The most distinctive residue at this site on dihydrofolate reductase is a loop arginine, which sits beside a hydrophobic patch rimmed by lysines. An 80-residue helical minibinder lays its first helix across that patch, with its second and third helices touching the flanks.

Target sequence: MAWQNVKVVHVVAMDKNHCIGKGNALPWHISADLKHFKEITQGGVVIMGRKTLESMGRALPNRVNWVITRDINWHFDGVKIAYSIEDALNAALEDAKNTEKQALFIIGGGEIFKQTLSIADRLELTHVDLDVQGDAHYPTIPSEFHKTASEQQVDEKSGTSFEFATYKK

Starting binder: MTVEQLAFRIIFALDFFLDNTEDADKGHDILLEELAKVEDLKQAQKLFFSELDILIEENPNYQEFGIAEVVEYILKKIKQ

Predicted structure:
Amino acid sequence: MAWQNVKVVHVVAMDKNHCIGKGNALPWHISADLKHFKEITQGGVVIMGRKTLESMGRALPNRVNWVITRDINWHFDGVKIAYSIEDALNAALEDAKNTEKQALFIIGGGEIFKQTLSIADRLELTHVDLDVQGDAHYPTIPSEFHKTASEQQVDEKSGTSFEFATYKK
Amino acid sequence: MTVEQLAFRIIFALDFFLDNTEDADKGHDILLEELAKVEDLKQAQKLFFSELDILIEENPNYQEFGIAEVVEYILKKIKQ
Repeated sequence: MAWQNVKVVHVVAMDKNHCIGKGNALPWHISADLKHFKEITQGGVVIMGRKTLESMGRALPNRVNWVITRDINWHFDGVKIAYSIEDALNAALEDAKNTEKQALFIIGGGEIFKQTLSIADRLELTHVDLDVQGDAHYPTIPSEFHKTASEQQVDEKSGTSFEFATYKK
Repeated sequence: MTVEQLAFRIIFALDFFLDNTEDADKGHDILLEELAKVEDLKQAQKLFFSELDILIEENPNYQEFGIAEVVEYILKKIKQ
């Protein structure tokens, strides 16, 4: 279910094991994926857990940044804070209505993806052809989601194959 | 914090701040090499972003700088 006319969109890269990170870092660097992430989310509204913000080190410029945390004393310049996923989604909806994207972009971490997957309208997944041991994972993709777009690429520097995939219900 | 974590944070931020991002892979390589020589990565992070803020404030057309160009410039400044 879309939040009224605003879409809930997951944006994330993962390896063959659905690994999305290790120790708050990615074990790969693919510049085309960073550009892809920027293109999807630029000028929009992003929602993330506190650990994801910490892994980035700064609020993302030219976006509305919503961060979910249970710590009422936690503050960070350049972000809006919510104390539950539901509160974040409801408050961020008003921000998203004022953007061209008309979307709430969920960008991590694993627990936030897991708890929001049932309400997601679209998944923008980057499948990286690696097999990495990590500590954060994307949940199993529900069977009602179908791949509707696919773009295969190879990272010229590393030789790593990857796919930009769009999933919809 | 690891060298890889700090390199990721810097490149991710620069990709969003700059328009000229074709040299991101070169910038990332420089960061991995030079940050591996640093003993206090948290201090290096603070210095790097402090210098980035100065660079942006002093140069209205900062978006035209290349990622590797910015990385080399700032790393050289914080090593002095």

All structures and binding outcomes here are computed, not measured. Every replacement is in the binder, and each mutant is compared with the baseline, meaning the best design so far.

## Mutant 1: position 17

With p.Phe17Ile in place, the binder is predicted to match the baseline. On helix 1, Phe17 rests against target Pro61, which isoleucine only grazes. That ring contact seems to contribute little, and the baseline stands.

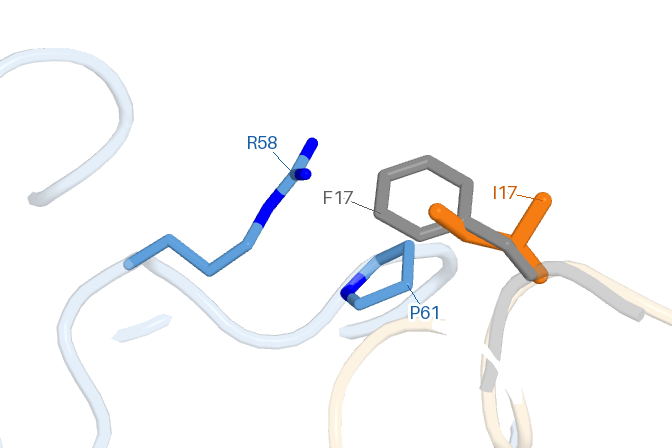
Close-up of p.Phe17Ile, with the old side chain gray, the new one orange, and target Arg58 and Pro61 blue. Throughout, dashed lines are the polar contacts of just the one model drawn; the text follows the consensus of the predictions, so the two can differ.

## Mutant 2: positions 5 and 24

The pair p.Gln5Tyr/p.Ala24Gln leaves the predicted hold on the target about as it was. Binder Gln5 hydrogen-bonds to the target's Gly23 backbone, while Ala24 on helix 2 brushes target His29 and Ser31. The mutant cannot be placed reliably, so contacts offer no explanation. Neither replacement is kept.

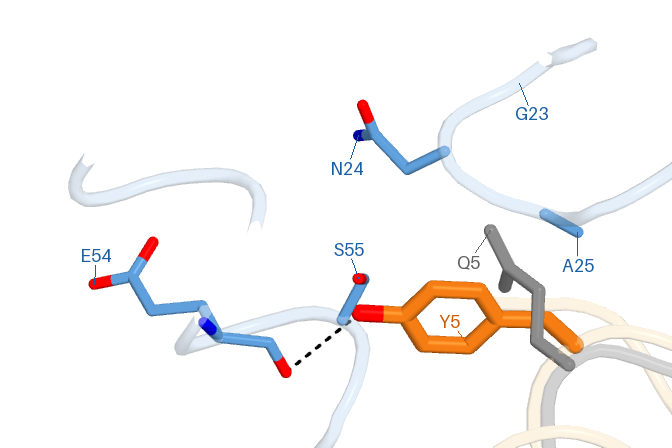
Here p.Gln5Tyr appears with target Gly23, Asn24 and Ala25.

## Mutant 3: position 12

For p.Phe12Ile, the computed effect on binding is roughly neutral. Binder Phe12 nestles among target Leu34, Phe37, Met56 and Leu60. With isoleucine the binder shifts, and this position meets target Leu26 and His29 instead. New contacts from binder Phe8 may offset the losses. Phe12 stays.

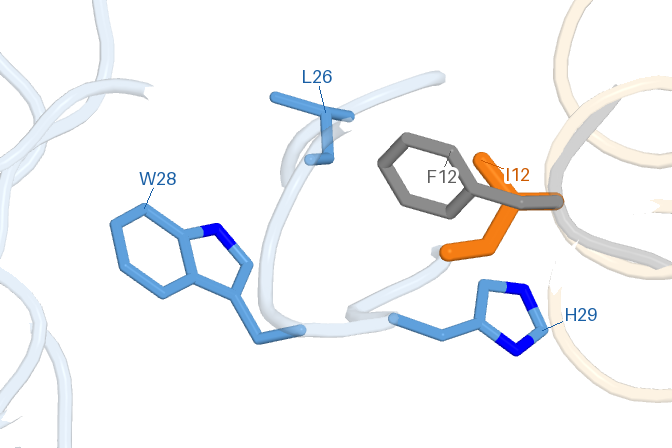
The p.Phe12Ile view overlays the old binder on the new pose, with target Leu26, Trp28 and His29.

## Mutant 4: positions 16 and 53

Together, p.Phe16Tyr/p.Asp53Tyr render the binder less potent in predicted binding. Binder Phe16 lies against target Phe37, Lys38, Leu60, Pro61 and Arg63, and Asp53 on helix 3 forms a salt bridge with target Arg58. Losing that charge could hurt, but the mutant has no dependable pose and neither change is isolated.

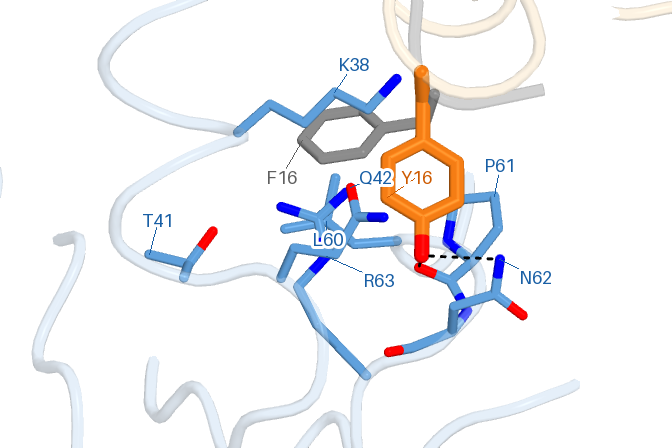
Target Lys38, Leu60, Pro61 and Arg63 are drawn around p.Phe16Tyr.

## Mutant 5: position 15

Modeled here is p.Asp15Lys, and it appears to impair binding. Asp15 on helix 1 hydrogen-bonds through its backbone to target Lys38. The new geometry is uncertain, though a positive charge near target Lys35 and Lys38 could plausibly be repelled.

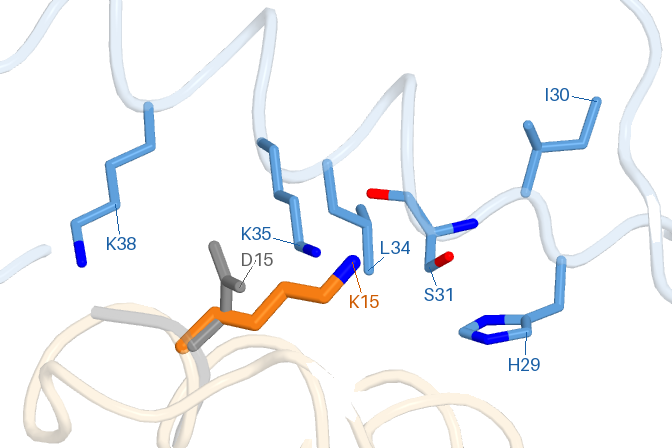
Close-up of p.Asp15Lys laid onto the earlier pose, with target Leu34, Lys35 and Lys38.

## Mutant 6: positions 9 and 17

With p.Arg9Met/p.Phe17Glu, the binder is predicted to outperform the baseline by a wide margin. Met9 on helix 1 gives up arginine's hydrogen bonds to the target backbone but still covers target Ser55, Met56 and Gly57. Binder Glu17 keeps the contact with target Pro61 and adds a salt bridge to Arg58. Both changes make the binder more negative, which may suit this basic site, and both carry forward.

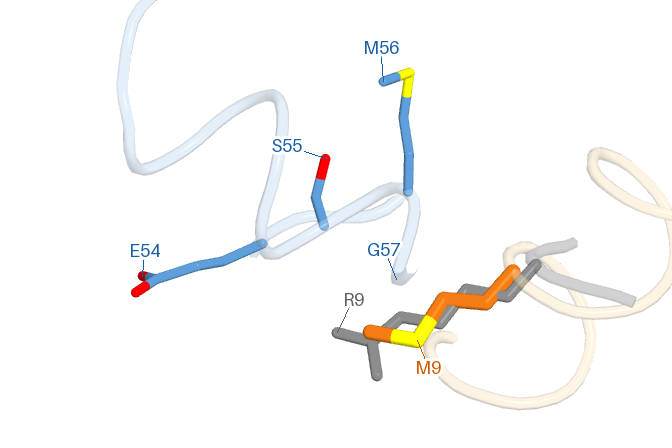
Here p.Arg9Met appears with target Glu54, Ser55, Met56 and Gly57.

## Mutant 7: position 8

The replacement p.Phe8Asn leaves the modeled grip essentially unchanged. Phe8 on helix 1 leans on target Leu26, whereas asparagine hydrogen-bonds to that residue's backbone. It looks like an even trade, and Phe8 remains.

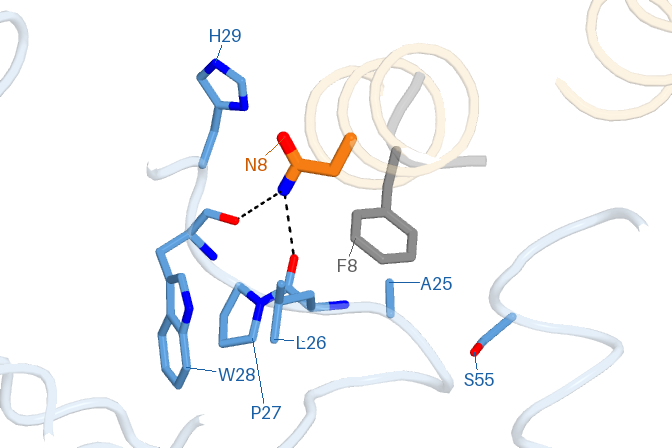
Target Leu26, Pro27, Trp28 and His29 are drawn around p.Phe8Asn.

## Mutant 8: position 17

For p.Glu17Ile, the predicted effect is unfavorable. The salt bridge to target Arg58 disappears, and contact with Pro61 becomes marginal. Since isoleucine and phenylalanine perform alike here in the starting design, glutamate's charge is probably what matters. This supports Glu17 without telling us what Met9 contributes.

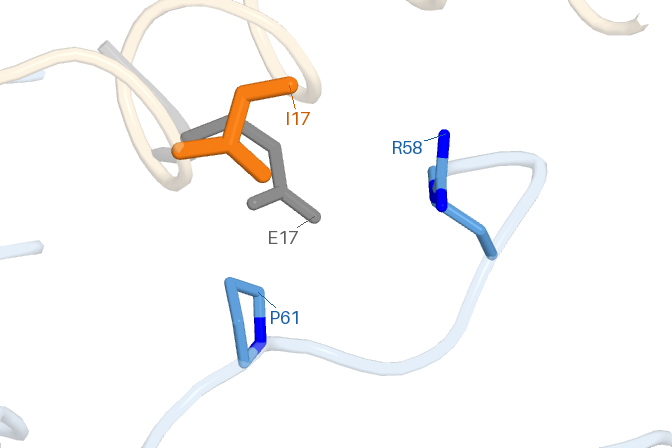
Close-up of p.Glu17Ile with target Arg58 and Pro61.

## Mutant 9: positions 4 and 53

The combination p.Glu4Ile/p.Asp53Leu makes for a weaker predicted binder. Position 4 on helix 1 has no consistent target contact with either side chain, while Leu53 forfeits the salt bridge to target Arg58. That loss is the likelier cause, although both replacements remove negative charge.

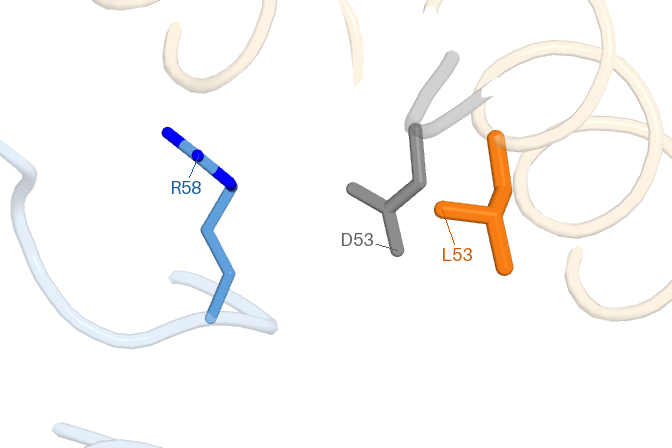
Here p.Asp53Leu appears with target Arg58.

## Mutant 10: position 15

This model carries p.Asp15Val, which appears to enhance binding greatly. Like aspartate, valine touches target Leu34 and bonds through its backbone to Lys38, but it also reaches Lys35. A compact nonpolar group probably suits the leucine and the lysine's hydrocarbon stem better than either charged residue tried. Val15 joins the baseline.

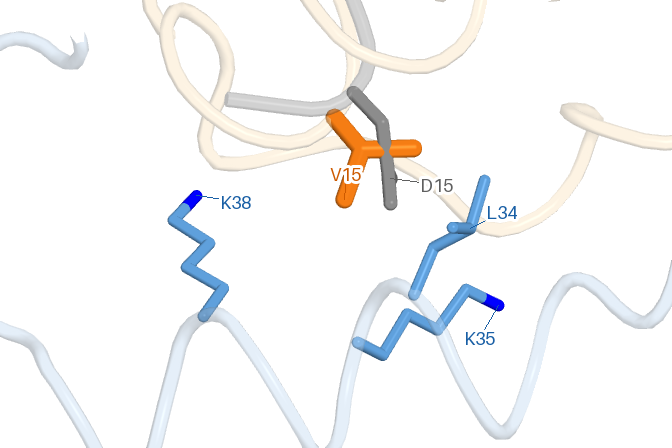
Target Leu34, Lys35 and Lys38 are drawn around p.Asp15Val.

## Mutant 11: positions 17 and 28

Carrying p.Glu17Trp/p.His28Glu, the binder is predicted to fall far below the baseline. Trp17 still touches target Pro61 but cannot form the salt bridge to Arg58. On helix 2, Glu28 keeps histidine's contact with target His29, adding a hydrogen bond to it and a salt bridge to target Lys157. Losing Glu17 probably contributes to the drop, though Glu28 may have its own cost.

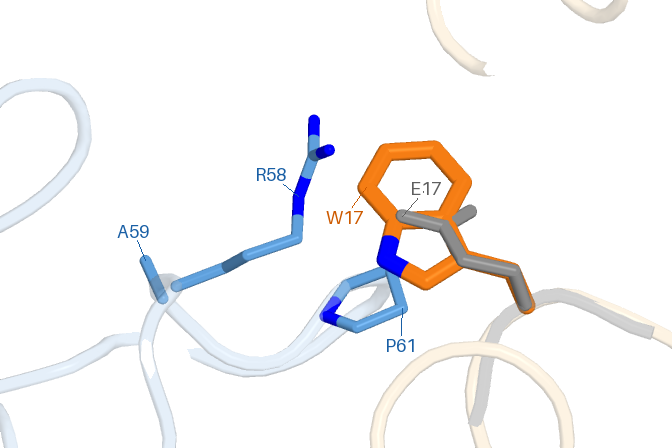
Close-up of p.Glu17Trp with target Arg58, Ala59 and Pro61.

## Mutant 12: positions 16 and 25

The pair p.Phe16Val/p.Asp25Glu loosens the predicted hold. Of phenylalanine's broad contacts, the smaller Val16 retains only target Pro61. On helix 2, Glu25 still bonds to target Ser31 but loses aspartate's hydrogen bonds to His29 and Lys157. Either change could be responsible.

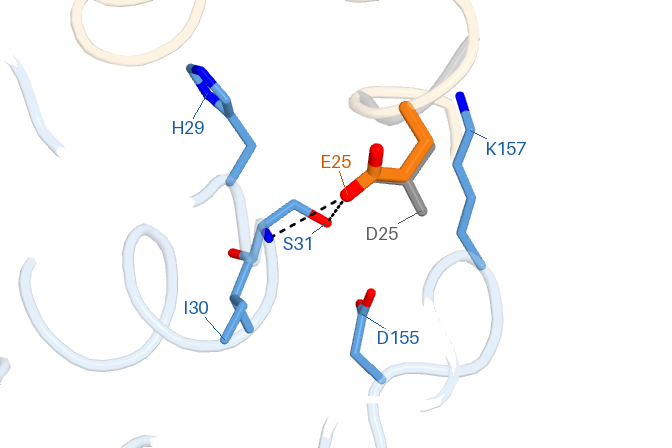
Here p.Asp25Glu appears with target His29, Ser31, Asp155 and Lys157.

## Mutant 13: positions 16 and 53

The computed verdict on p.Phe16Trp/p.Asp53Tyr is unfavorable. Trp16 keeps phenylalanine's packing partners, while Tyr53 lets go of target Arg58. Every mutant so far lacking binder Asp53 fares worse, which points to its salt bridge, although each also carries a second change.

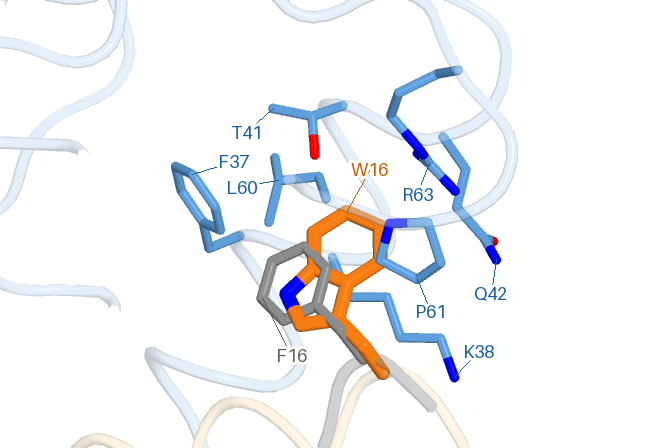
Target Phe37, Lys38, Leu60, Pro61 and Arg63 are drawn around p.Phe16Trp.

## Mutant 14: position 25

On its own, p.Asp25Leu renders the binder far less potent in predicted binding. Binder Asp25 hydrogen-bonds to target His29 and Ser31 and, through its backbone, to Lys157. Leucine merely rests against that lysine. The polar network apparently outweighs any repulsion between Asp25 and nearby target Asp155.

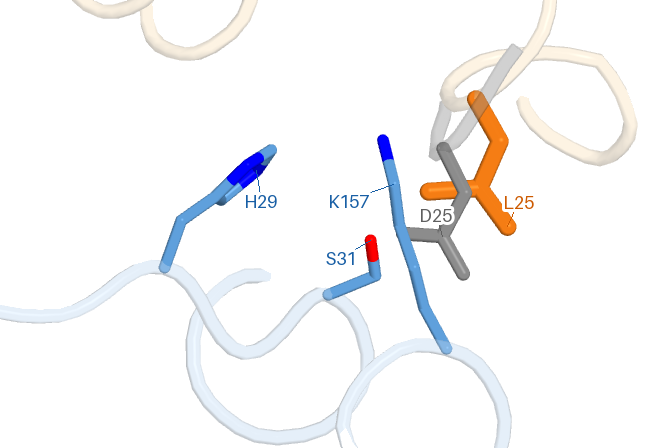
Close-up of p.Asp25Leu with target His29, Ser31 and Lys157.

## Mutant 15: positions 15 and 16

What is modeled here is p.Val15Ile/p.Phe16Gln, and it appears to improve binding. Ile15 extends valine's contacts to target Ser31. Gln16 preserves most of the ring's packing while hydrogen-bonding to target Arg63 and, through its backbone, to Lys38. Fuller packing and a polar partner for the arginine may both help, but their shares cannot be separated. Both enter the baseline.

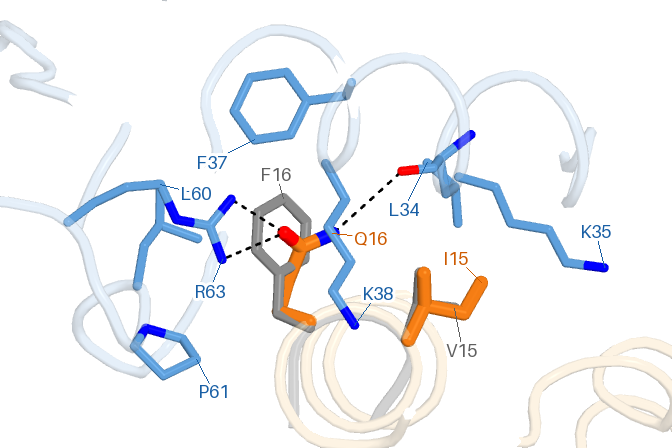
Here p.Val15Ile/p.Phe16Gln appears with target Leu34, Lys35, Lys38 and Arg63.

## Mutant 16: position 8

With p.Phe8Asp in place, predicted binding is on a par with the baseline. Phenylalanine's contacts with target Leu26 and Leu34 give way to packing and a hydrogen bond with target His29. As with asparagine, a polar contact seems to compensate. Phe8 is retained.

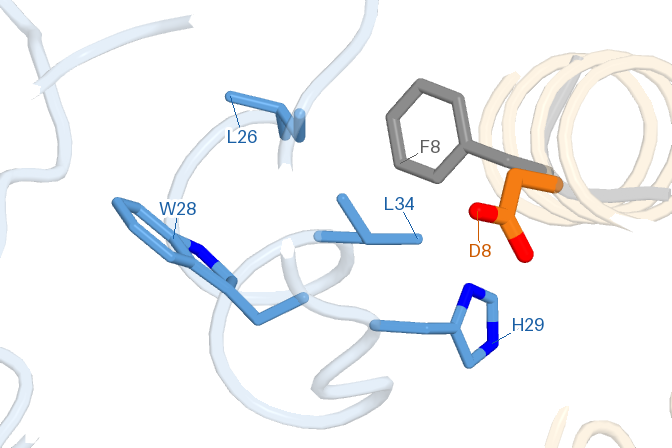
Target Leu26, Trp28, His29 and Leu34 are drawn around p.Phe8Asp.

## Mutant 17: positions 16 and 49

The pair p.Gln16Asn/p.Phe49Asn leaves the computed hold much as it was. The shorter Asn16 still bonds to target Arg63 but no longer reaches Phe37 or Lys38. On helix 3, Asn49 swaps ring packing for hydrogen bonds to target Arg58 and the Gly57 backbone. Gains and losses may cancel, and neither replacement is kept.

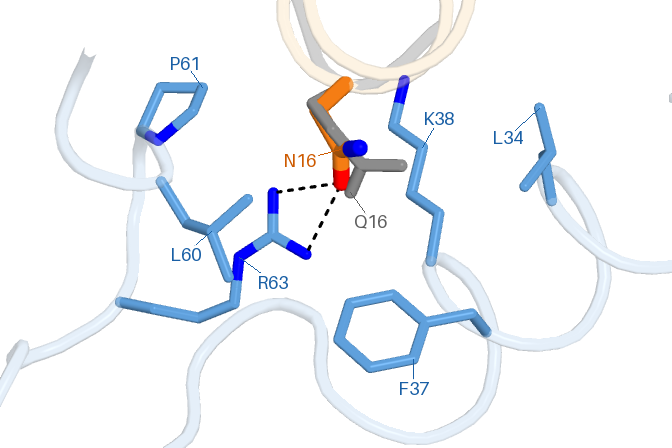
Close-up of p.Gln16Asn with target Phe37, Lys38, Leu60, Pro61 and Arg63.

## What this target wants

The best design overall is mutant 15, which differs from the start by p.Arg9Met/p.Asp15Ile/p.Phe16Gln/p.Phe17Glu. It is predicted to bind far better than the start, and its interface is modeled with confidence.

Final binder: MTVEQLAFMIIFALIQELDNTEDADKGHDILLEELAKVEDLKQAQKLFFSELDILIEENPNYQEFGIAEVVEYILKKIKQ

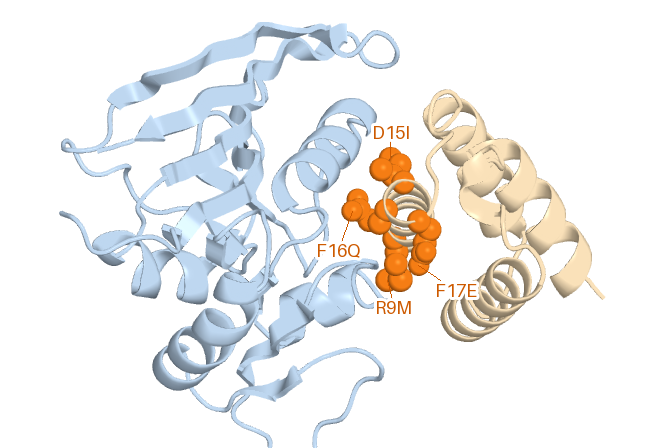
The whole final complex shows the target in pale blue and the binder in pale orange, with side chains that differ from the start as orange spheres.

The predictions favor a nonpolar center on binder helix 1, flanked by well-placed acids. Position 15 does best with valine or isoleucine against target Leu34 and Lys35. Binder Met9 and Phe12 cover the neighboring surface and Gln16 reaches target Arg63, though none of these three is shown to be essential. Among the binder's acids, the clearest cases are Glu17, paired with target Arg58, and Asp25, bonded to target Ser31. Asp53 probably helps as another partner for that arginine.

Binder position 8 accepts aromatic or small polar side chains with little predicted change. The models argue against a charge at position 15, especially lysine, and against trading the acids at 17, 25 and probably 53 for hydrophobic residues.